# Fitting an antibody to the helical face of dihydroneopterin aldolase

How can a binder cover a surface where charged side chains sit among small nonpolar ones? Burying nonpolar groups is generally favorable, but taking a charge out of water is costly unless it finds a partner. This site on dihydroneopterin aldolase, an enzyme of folate synthesis, poses that problem across neighboring helices and their flanking loops.

The target sequence: MSDSVLIEGLAVETVVGVYDWEREVDQRLMVDLEMAWDNRVPGASDDVRDALDYAAVSARVVACLQALKPRLLEHGAEALATDLQDAFGIAWLRLTLKKPGAVPEAQWVGVRIERGAR

The starting antibody Fv: VH: QVQLVQSGAEVKKPGASVKVSCKASGYTFTTSLINWVRQAPGQGLEWMGWIDPGLGNTNYAQKVQGRVTMTADTSTSTAYMDLRSLRSDDTAVYYCARRSIDPQGILMDVWGQGTTVTVSS VL: DIVMTQTPLSLSVTPGQPASISCKSSQSSDELNGSFSFYWYLQKPGQPPQLLIYKASIRASGVPDRFSGSGSGTDFTLKISRVEAEDVGIYYCMQQFLGRYTFGQGTKVEIK

Computed backbone of the complex, before any changes:
């Protein structure tokens, strides 16, 4: 079974990028997460302690990226995946990190990674 | 200056419990995990588990699952490790260590001074 | 469970000479987010462990440049280019995977 918990379009204000001016200002990143989780257990129990706490995950995403202040989206994605898998025991995740405004004709550019095994 | 200060040495009998404290200062307590690591005399380092003081969630090593409870008091910036049903092979120095994030990555950078727990009849 | 195997378990080194410590993991670093999951620690006599290297190769703050880490996959190495008296102690590798932490058995470094 391929059950997941989703977080889509999570906004994070942090320093990101390699240019000197980028190191001095916050920019808005958007984060999409798909995280493997057996939803049948909390689905049967109706017990919040059996569920993956997506509010807690969202708070940790914000804190991680703000502490990291990545130069590259690739570094941000890799560190974030590591932090979330460590803190929540998420066996598999797909993570998309989007940066608006880097290419004027695009709504955003970004990176996507998958880590772990279902 | 970031610091973790642990409670003093304990002597216990088999079957008792011990609760070791780890008081944090110099950073925002809720932003970092607190790991617990022990070292038996003449032995290597053994990870016991961690607590996230902000969220209250924990992860315990299999060897101590069922005997350990890790808690945190955010009002005093203090983490606790409670180990129950003590055995002689629980004799060790117990360390707390902060897991944090910096621009280069994820690290377990600050360690407490250690708390000696002796279990003997 | 992950097993971390260090070699050698003991080194006796003349001051100023290099030292090299190997660590092999039973779990590929691809499953552990590569280098992000890998660390080196030094425990000096009578002291708590101190972080030397994180992300397999990044020196922690205050660590002299004679220490270097490298490796990938299952094989990781710590090198000390010139061993000094203050480097005496036990060196541990450590790997993190899915919220679990595993230390190697340690390598004792002594001055000859």
């Amino acid at each position: 079974m391929s059950d997941s918990v989703l977080i889509e379009g999570l906004a994070v204000e942090t320093v990101v990028g390699v240019y000197d001016w980028e190191r001095e200002v916050d920019q808005r990143l958007m984060v999409d997460l798909e995280m493997a989780w057996d939803n049948r257990v909390p689905g049967a129990s109706d017990d919040v302690r059996d569920a993956l706490d997506y509010a807690a995950v969202s708070a940790r995403v914000v804190a991680c990226l703000q502490a990291l202040k990545p130069r590259l989206l690739e570094h941000g994605a890799e560190a974030l995946a590591t932090d979330l898998q460590d803190a929540f025991g998420i066996a598999w995740l797909r993570l998309t990190l989007k940066k608006p405004g880097a290419v004027p004709e695009a709504q955003w550019v970004g990176v996507r990674i998958e880590r772990g095994a279902r | 200056q970031v610091q973790l200060v642990q409670s003093g040495a304990e002597v216990k009998k088999p079957g008792a419990s011990v609760k070791v404290s780890c008081k944090a200062s110099g950073y925002t307590f809720t932003t970092s995990l607190i790991n617990w690591v022990r070292q038996a005399p003449g032995q290597g380092l053994e990870w016991m588990g961690w607590i996230d003081p902000g969220l209250g969630n924990t992860n315990y090593a299999q060897k101590v699952q069922g005997r350990v409870t890790m808690t945190a008091d955010t009002s005093t910036s203090t983490a606790y490790m409670d180990l129950r049903s003590l055995r002689s092979d629980d004799t060790a120095v117990y360390y707390c260590a902060r897991r944090s994030i910096d621009p280069q990555g994820i690290l377990m950078d600050v360690w407490g001074q250690g708390t000696t727990v002796t279990v003997s009849s | 469970d992950i097993v971390m195997t260090q070699t050698p378990l003991s080194l006796s080194v003349t001051p100023g000479q290099p030292a090299s410590i190997s660590c092999k993991s039973s779990q590929s670093s691809d499953e552990l987010n590569g280098s992000f999951s890998f660390y080196w620690y030094l425990q000096k006599p009578g002291q708590p462990p101190q972080l030397l290297i994180y992300k397999a190769s990044i020196r922690a703050s205050g660590v002299p440049d004679r220490f270097s880490g490298s490796g990938s996959g299952t094989d990781f190495t710590l090198k000390i280019s010139r061993v000094e008296a203050e480097d005496v102690g036990i060196y541990y590798c450590m790997q993190q995977f899915l919220g679990r932490y595993t230390f190697g058995q340690g390598t004792k470094v002594e001055i000859k």

All structures and effects on binding here are a prediction model's presumably sensible guesses, and none is measured. Binder residues are marked heavy or light and numbered sequentially along each chain, not by an antibody scheme. Each variant is built from and compared with the current lead, initially the starting design.

## The helical face and its acids

What happens when heavy Ile106 to Trp is paired with light Lys55 to Arg?

The pair is predicted to diminish binding greatly. In the current lead, heavy Ile106 rests against target Thr82 and Asp83, while light Lys55 only grazes target His75. The variant has no reliable pose. Tryptophan may be too bulky for the isoleucine's space, though the two swaps cannot be judged separately.

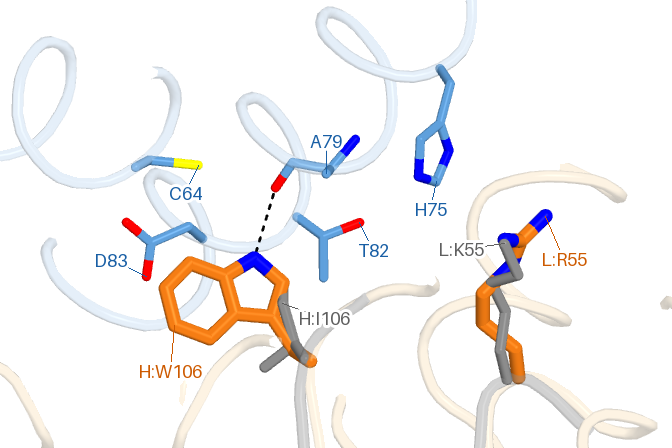
Heavy Ile106 to Trp and light Lys55 to Arg near target His75, Thr82 and Asp83, with old side chains gray, new ones orange and target residues blue. Throughout, dashed lines are the polar contacts of just the one model drawn; the text follows the consensus of the predictions, so the two can differ.

How does a variant fare with heavy Trp50 to Arg, light Asn33 to Gln, light Phe36 to Leu and light Gly99 to Val?

These swaps are predicted to be very harmful. Heavy Arg50 gains a salt bridge to target Asp86, and light Gln33 keeps the hydrogen bond to target Glu78. But where light Phe36 covers target His75, Glu78, Ala79 and Thr82, leucine reaches only Glu78, and light Val99 loses glycine's backbone hydrogen bond to Asp86. Those losses may outweigh the new charge pair.

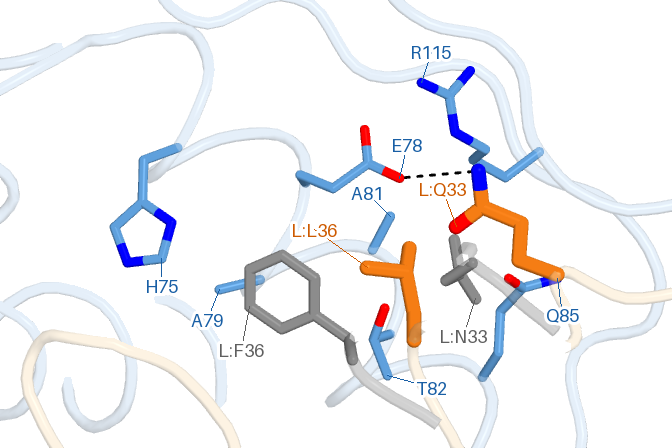
Light Asn33 to Gln and light Phe36 to Leu beside target His75, Glu78, Thr82 and Arg115.

What follows from heavy Asp52 to Glu, heavy Arg99 to Gln and heavy Gly105 to Leu?

Binding is predicted to diminish sharply, and the complex becomes uncertain. Heavy Asp52 normally pairs with target Arg60, and heavy Arg99 with target Asp83 and Asp86. Glutamine would relieve the repulsion between the two arginines, but a neutral amide cannot replace salt bridges, which may explain part of the loss.

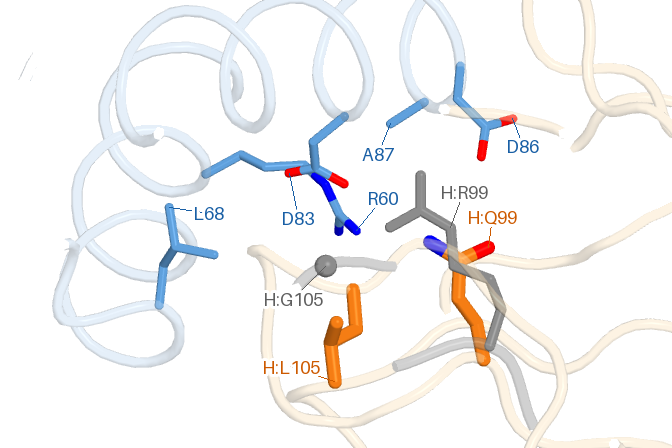
Heavy Arg99 to Gln and heavy Gly105 to Leu, overlaid on the current lead's pose near target Arg60, Leu68, Asp83 and Asp86.

What about heavy Asn57 to Met, heavy Arg99 to Asn, heavy Gly105 to Thr and light Asn33 to His?

This set is predicted to be highly harmful, with no dependable structure to inspect. Methionine cannot reproduce the hydrogen bond from heavy Asn57 to the backbone of target Ala87, and the charge of heavy Arg99 is gone again. Histidine might also disturb the bond between light Asn33 and target Glu78.

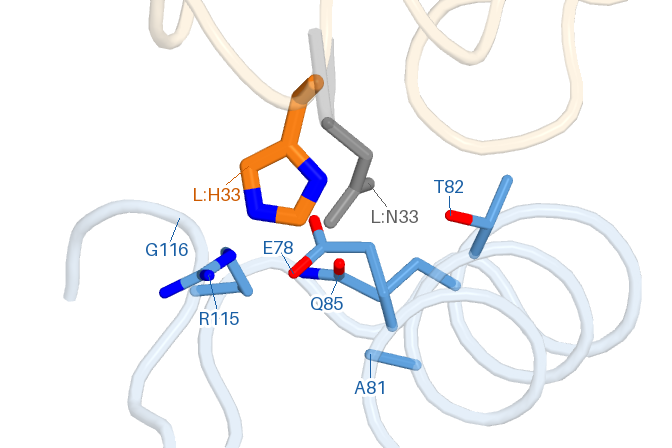
Light Asn33 to His, placed on the current lead's pose near target Glu78, Thr82 and Arg115.

How does binding respond to heavy Leu33 to Phe, light Phe36 to Asp and light Leu98 to Gln?

It is predicted to diminish steeply. Heavy Phe33 gains packing against target Arg60 and Ala87, but light Asp36 replaces a broad aromatic contact with a negative charge beside target Glu78. Light Gln98 only skims target Gln85 and Ala91, and light Tyr101 loses its hold on target Asp86. The missing ring and the repulsion between acids are plausible causes.

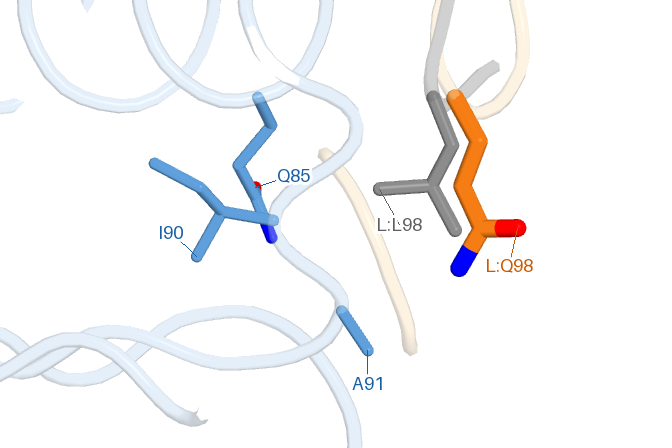
Light Leu98 to Gln beside target Gln85, Ile90 and Ala91.

What is the effect of heavy Arg99 to His, light Asn33 to Gln, light Phe36 to Ser and light Gly99 to Tyr?

The combination is predicted to be severely harmful, and its placement is unresolved. Heavy Arg99 and light Gly99 both engage target Asp86 in the current lead, so that acid may lose support from both chains. Histidine is shorter than arginine and mostly neutral, while serine offers little of phenylalanine's packing surface.

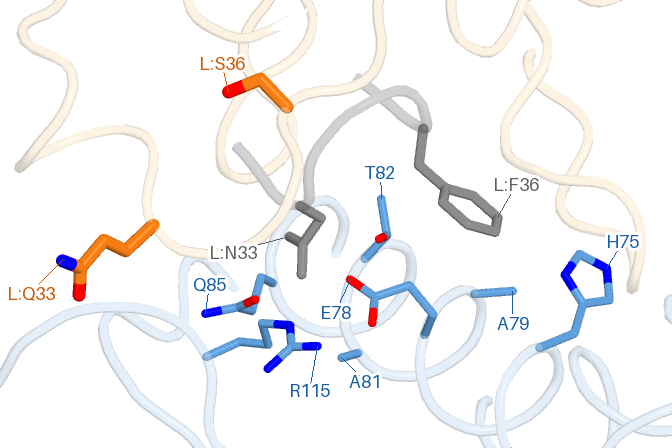
Light Asn33 to Gln and light Phe36 to Ser, overlaid on the current lead's pose near target His75, Glu78 and Thr82.

## The heavy CDR3 loop and the light-chain rim

Where do heavy Gly105 to Phe and light Asn33 to Asp leave the design?

They are predicted to diminish binding heavily, leaving no trustworthy pose. Aspartate cannot donate the hydrogen bond that light Asn33 gives target Glu78, and would tend to repel it. Heavy Gly105 only brushes target Leu68, so any value it has may lie in the loop shapes that glycine permits.

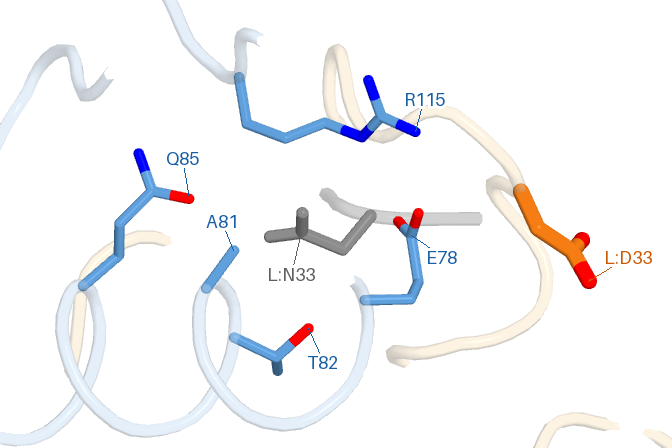
Light Asn33 to Asp, set on the current lead's pose near target Glu78, Thr82 and Arg115.

What comes of heavy Leu33 to Ile, heavy Gly105 to Arg, light Lys55 to Thr and light Leu98 to Phe?

Together they are predicted to be very harmful. Of the original residues, only light Leu98 makes substantial contact, against target Gln85 and Ala91. The variant cannot be placed reliably, so contacts do not settle the cause. Crowding by phenylalanine or strain from losing glycine could contribute.

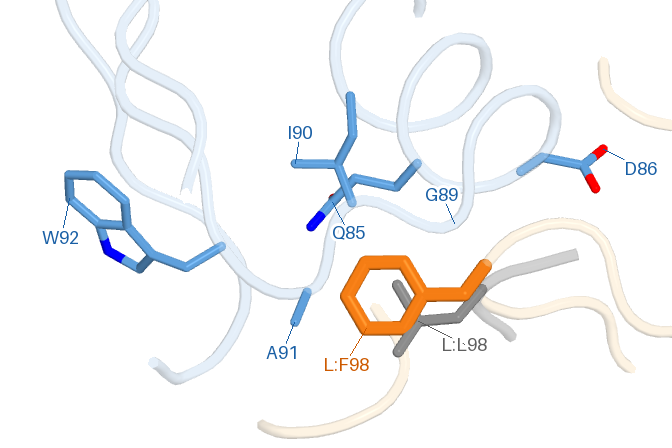
Light Leu98 to Phe, overlaid on the current lead's pose near target Gln85, Gly89, Ala91 and Trp92.

What if heavy Pro103 to Glu accompanies light Leu98 to Gln?

The pair is predicted to boost binding, and this variant becomes the current lead. Light Gln98 keeps leucine's packing against target Gln85 and adds a hydrogen bond to the backbone of target Ala91, which a hydrocarbon side chain cannot make. Heavy Glu103 gives up a backbone hydrogen bond to target His75 and lies against target Lys69, where opposite charges may help.

Elsewhere, light Glu31 gains a backbone-to-backbone hydrogen bond with target Gly116, and heavy Trp50 shifts from target Ala87 to Asp86. Neither swap earns the credit alone. The same glutamine makes little contact in the variant with light Asp36, so its fit seems to depend on its surroundings.

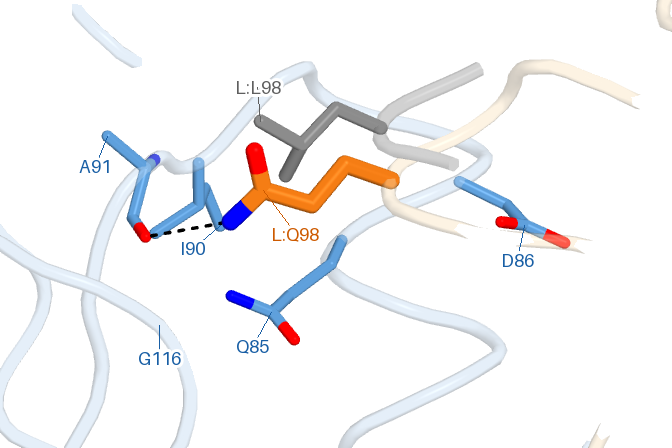
Light Leu98 to Gln with target Gln85, Asp86, Ala91 and Gly116.

How does the reversal heavy Glu103 to Pro work alongside light Glu31 to Gln and light Phe36 to Asn?

This trio is predicted to diminish binding drastically, and no credible pose emerges. It removes the glutamate beside target Lys69 and the ring spanning target His75 to Thr82. Light Glu31 bonds to target Gly116 through its backbone, which glutamine retains, making that swap a less likely cause.

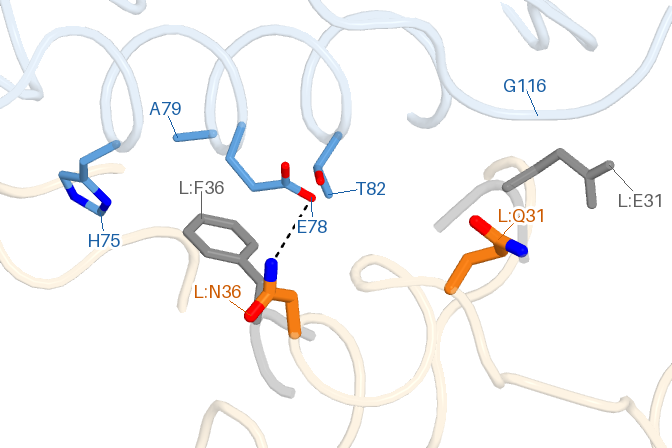
Light Phe36 to Asn and light Glu31 to Gln near target His75, Glu78, Thr82 and Gly116.

What do heavy Arg99 to Ser, heavy Gly105 to Pro, light Glu31 to Ile and light Ser37 to Leu do together?

They are predicted to be strongly harmful, with the bound arrangement left in doubt. Serine cannot supply arginine's salt bridges to target Asp83 and Asp86, and proline restricts a backbone that glycine leaves flexible. The light swaps also put nonpolar bulk near target Gly116 and Thr82, with uncertain effect.

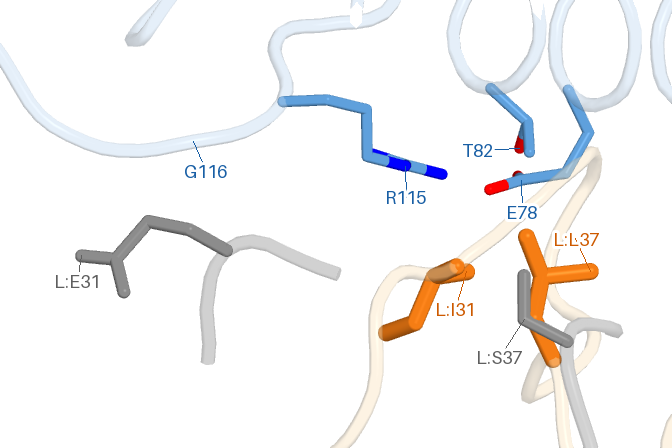
Light Glu31 to Ile and light Ser37 to Leu, placed on the current lead's pose near target Glu78, Thr82 and Gly116.

## Packing along the helices

What results from heavy Leu33 to Phe, heavy Gln104 to Arg and light Ile58 to Asn?

The set is predicted to be helpful, and all three swaps enter the current lead. Where leucine scarcely reaches target Arg60, heavy Phe33 presses against both Arg60 and Ala87. A flat ring suits arginine's planar head and alanine's methyl group. Heavy Ile106 regains contact with target Asp83, although light Tyr101 loses its hydrogen bond to target Asp86.

Heavy Arg104 only grazes target His75, and light Asn58 makes no lasting contact. The ring is therefore the most visible explanation, but it is never tested alone.

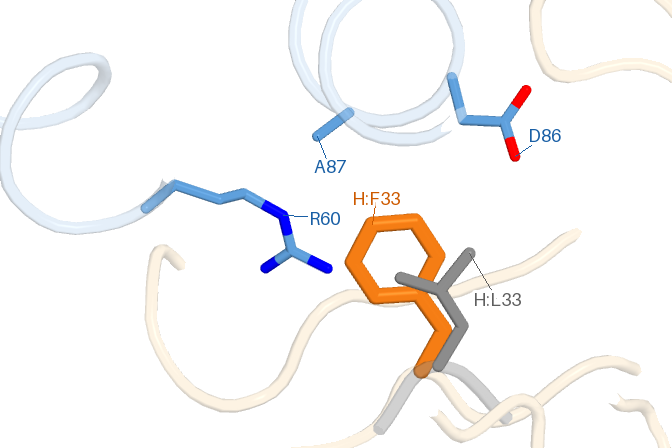
Heavy Leu33 to Phe beside target Arg60, Asp86 and Ala87.

How do heavy Pro53 to Phe, heavy Ile106 to Glu and light Phe36 to Asp affect binding?

They are predicted to diminish it greatly, with no settled pose. Heavy Ile106 lies against target Ala79, Thr82 and Asp83, and light Phe36 covers the adjoining patch around target Glu78. Acids here would probably trade packing for repulsion. Heavy Pro53 has no stable contact to lose, though it may shape its loop.

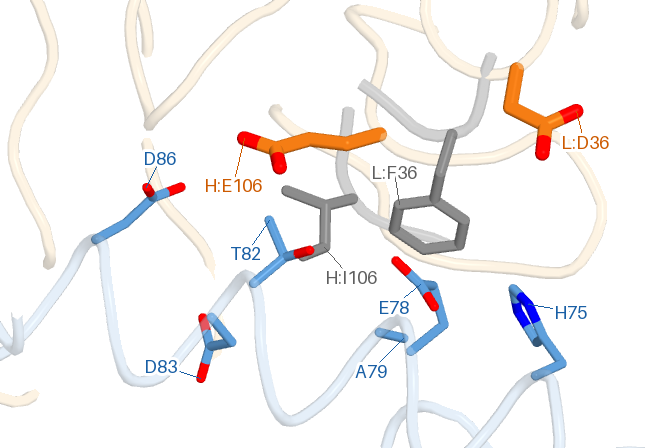
Heavy Ile106 to Glu and light Phe36 to Asp near target Glu78, Thr82, Asp83 and Asp86.

And what of heavy Arg104 to Asn, heavy Ile106 to Lys and light Phe36 to Asp?

These too are predicted to be very harmful, and their contacts cannot be read reliably. Lysine might seem suited to target Asp83, but its charge could end up buried near target Ala79 and Thr82. With light Asp36 again replacing the ring beside target Glu78, lysine's own effect stays unknown.

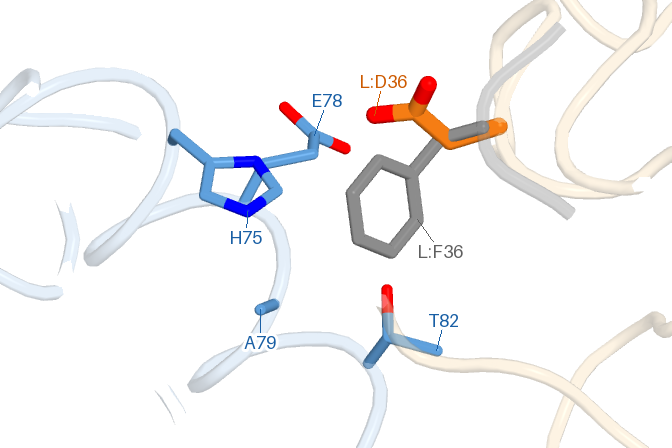
Light Phe36 to Asp, overlaid on the current lead's pose near target His75, Glu78, Ala79 and Thr82.

What changes with heavy Phe33 to Tyr, heavy Arg99 to Thr and light Phe36 to Ile?

Predicted binding diminishes sharply, and the variant finds no convincing placement. Tyrosine adds a hydroxyl near target Arg60 and Ala87, while isoleucine stays nonpolar but lacks a ring's breadth. Threonine cannot form the salt bridges to target Asp83 and Asp86, so the loss need not come from packing alone.

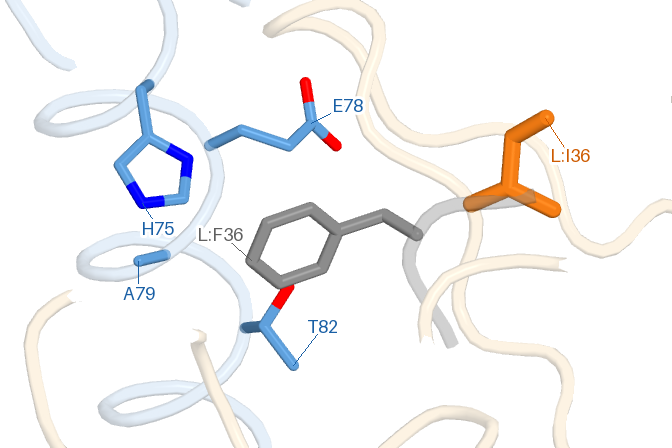
Light Phe36 to Ile, set on the current lead's pose near target His75, Glu78, Ala79 and Thr82.

## The helix end and neighboring loops

How does a variant with heavy Asn57 to Trp and light Gly99 to Arg compare?

The pair is predicted to be harmful. Heavy Trp57 exchanges a hydrogen bond to the backbone of target Ala87 for packing against Ala87 and Phe88. Light Arg99 bonds to the backbones of target Asp86 and Ala87, but glycine's own backbone bond disappears, and light Gln98 loses its hold on target Gln85 and Ala91. The larger side chains may disrupt more than they add.

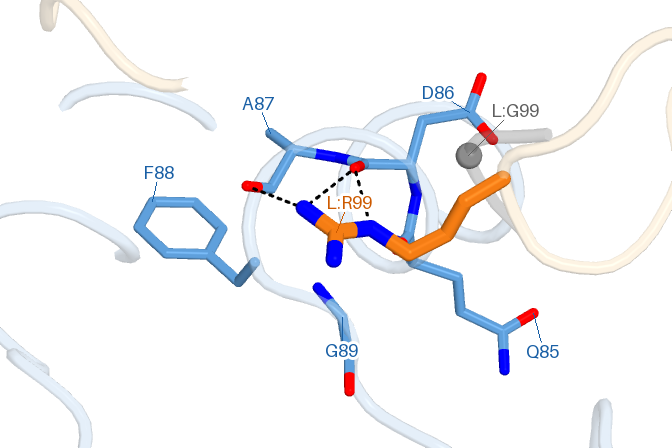
Light Gly99 to Arg beside target Gln85, Asp86, Ala87 and Gly89.

What happens with light Glu31 to Gln, light Gly34 to Ser, light Ala60 to Phe and light Arg100 to Thr?

The swaps are predicted to boost binding, and all are kept. In the current lead, light Glu31 simply rests against target Ala117. Glutamine packs against Gly116 as well and restores the backbone-to-backbone bond there. The other swapped positions make no persistent contact before or after.

Light Tyr101 recovers its hydrogen bond to target Asp86, and the backbone of heavy Glu103 bonds to target His75, while some packing on target Leu68 and Ala79 is lost. A small resettling of the interface may explain the gain, which cannot be assigned to one swap.

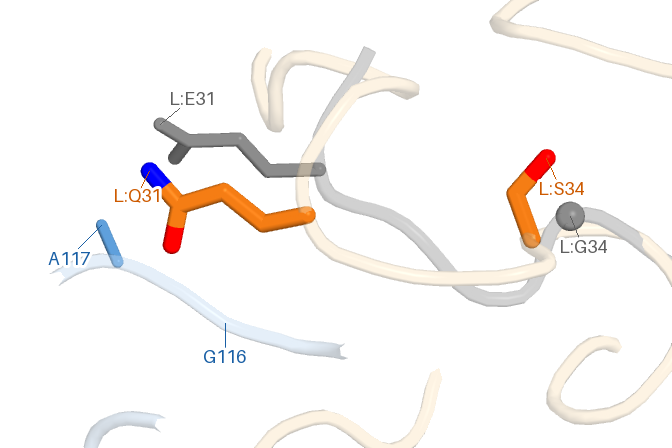
Light Glu31 to Gln and light Gly34 to Ser with target Gly116 and Ala117.

## The whole interface

That last variant is the best overall, with predicted binding far better than the starting design's.

Its sequence: VH: QVQLVQSGAEVKKPGASVKVSCKASGYTFTTSFINWVRQAPGQGLEWMGWIDPGLGNTNYAQKVQGRVTMTADTSTSTAYMDLRSLRSDDTAVYYCARRSIDERGILMDVWGQGTTVTVSS VL: DIVMTQTPLSLSVTPGQPASISCKSSQSSDQLNSSFSFYWYLQKPGQPPQLLIYKASNRFSGVPDRFSGSGSGTDFTLKISRVEAEDVGIYYCMQQFQGTYTFGQGTKVEIK

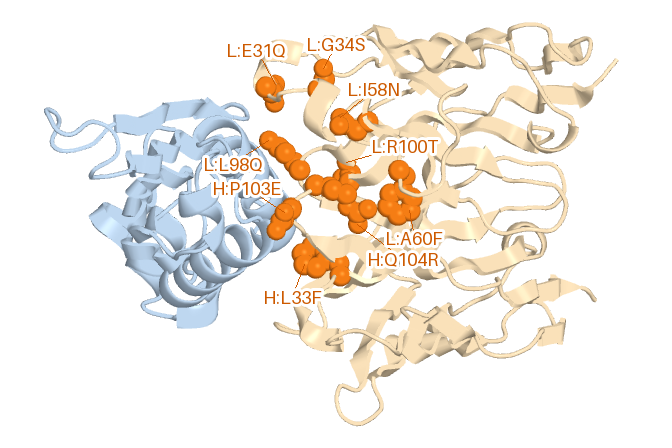
The final complex, with the target pale blue, the binder pale orange and side chains that differ from the start as orange spheres.

What does this target want from a binder? The predictions favor nonpolar cover around target Thr82, from a broad ring at light Phe36 and a branched side chain at heavy Ile106, with heavy Ile101 against target Cys64 and Ala67. They also favor partners for the charges: positive heavy Arg99 for target Asp83 and Asp86, negative heavy Asp52 and aromatic heavy Phe33 for target Arg60, and the amide of light Asn33 for target Glu78. Light Gln96, Gly99 and Tyr101 surround target Asp86 with hydrogen bonds.

At the rim, the favored designs engage the target's backbone, at Ala87 through the amide of heavy Asn57, at Ala91 through that of light Gln98, and at Gly116 through the backbone of light Gln31. Heavy Glu103 sits beside target Lys69.

Because the swaps always come in groups, each preference is an inference. The predictions consistently disfavor variants that remove heavy Arg99 or light Phe36, replace heavy Gly105 or light Gly99, put bulk or charge in place of heavy Ile106, or bring acids up against target Glu78 and Asp83.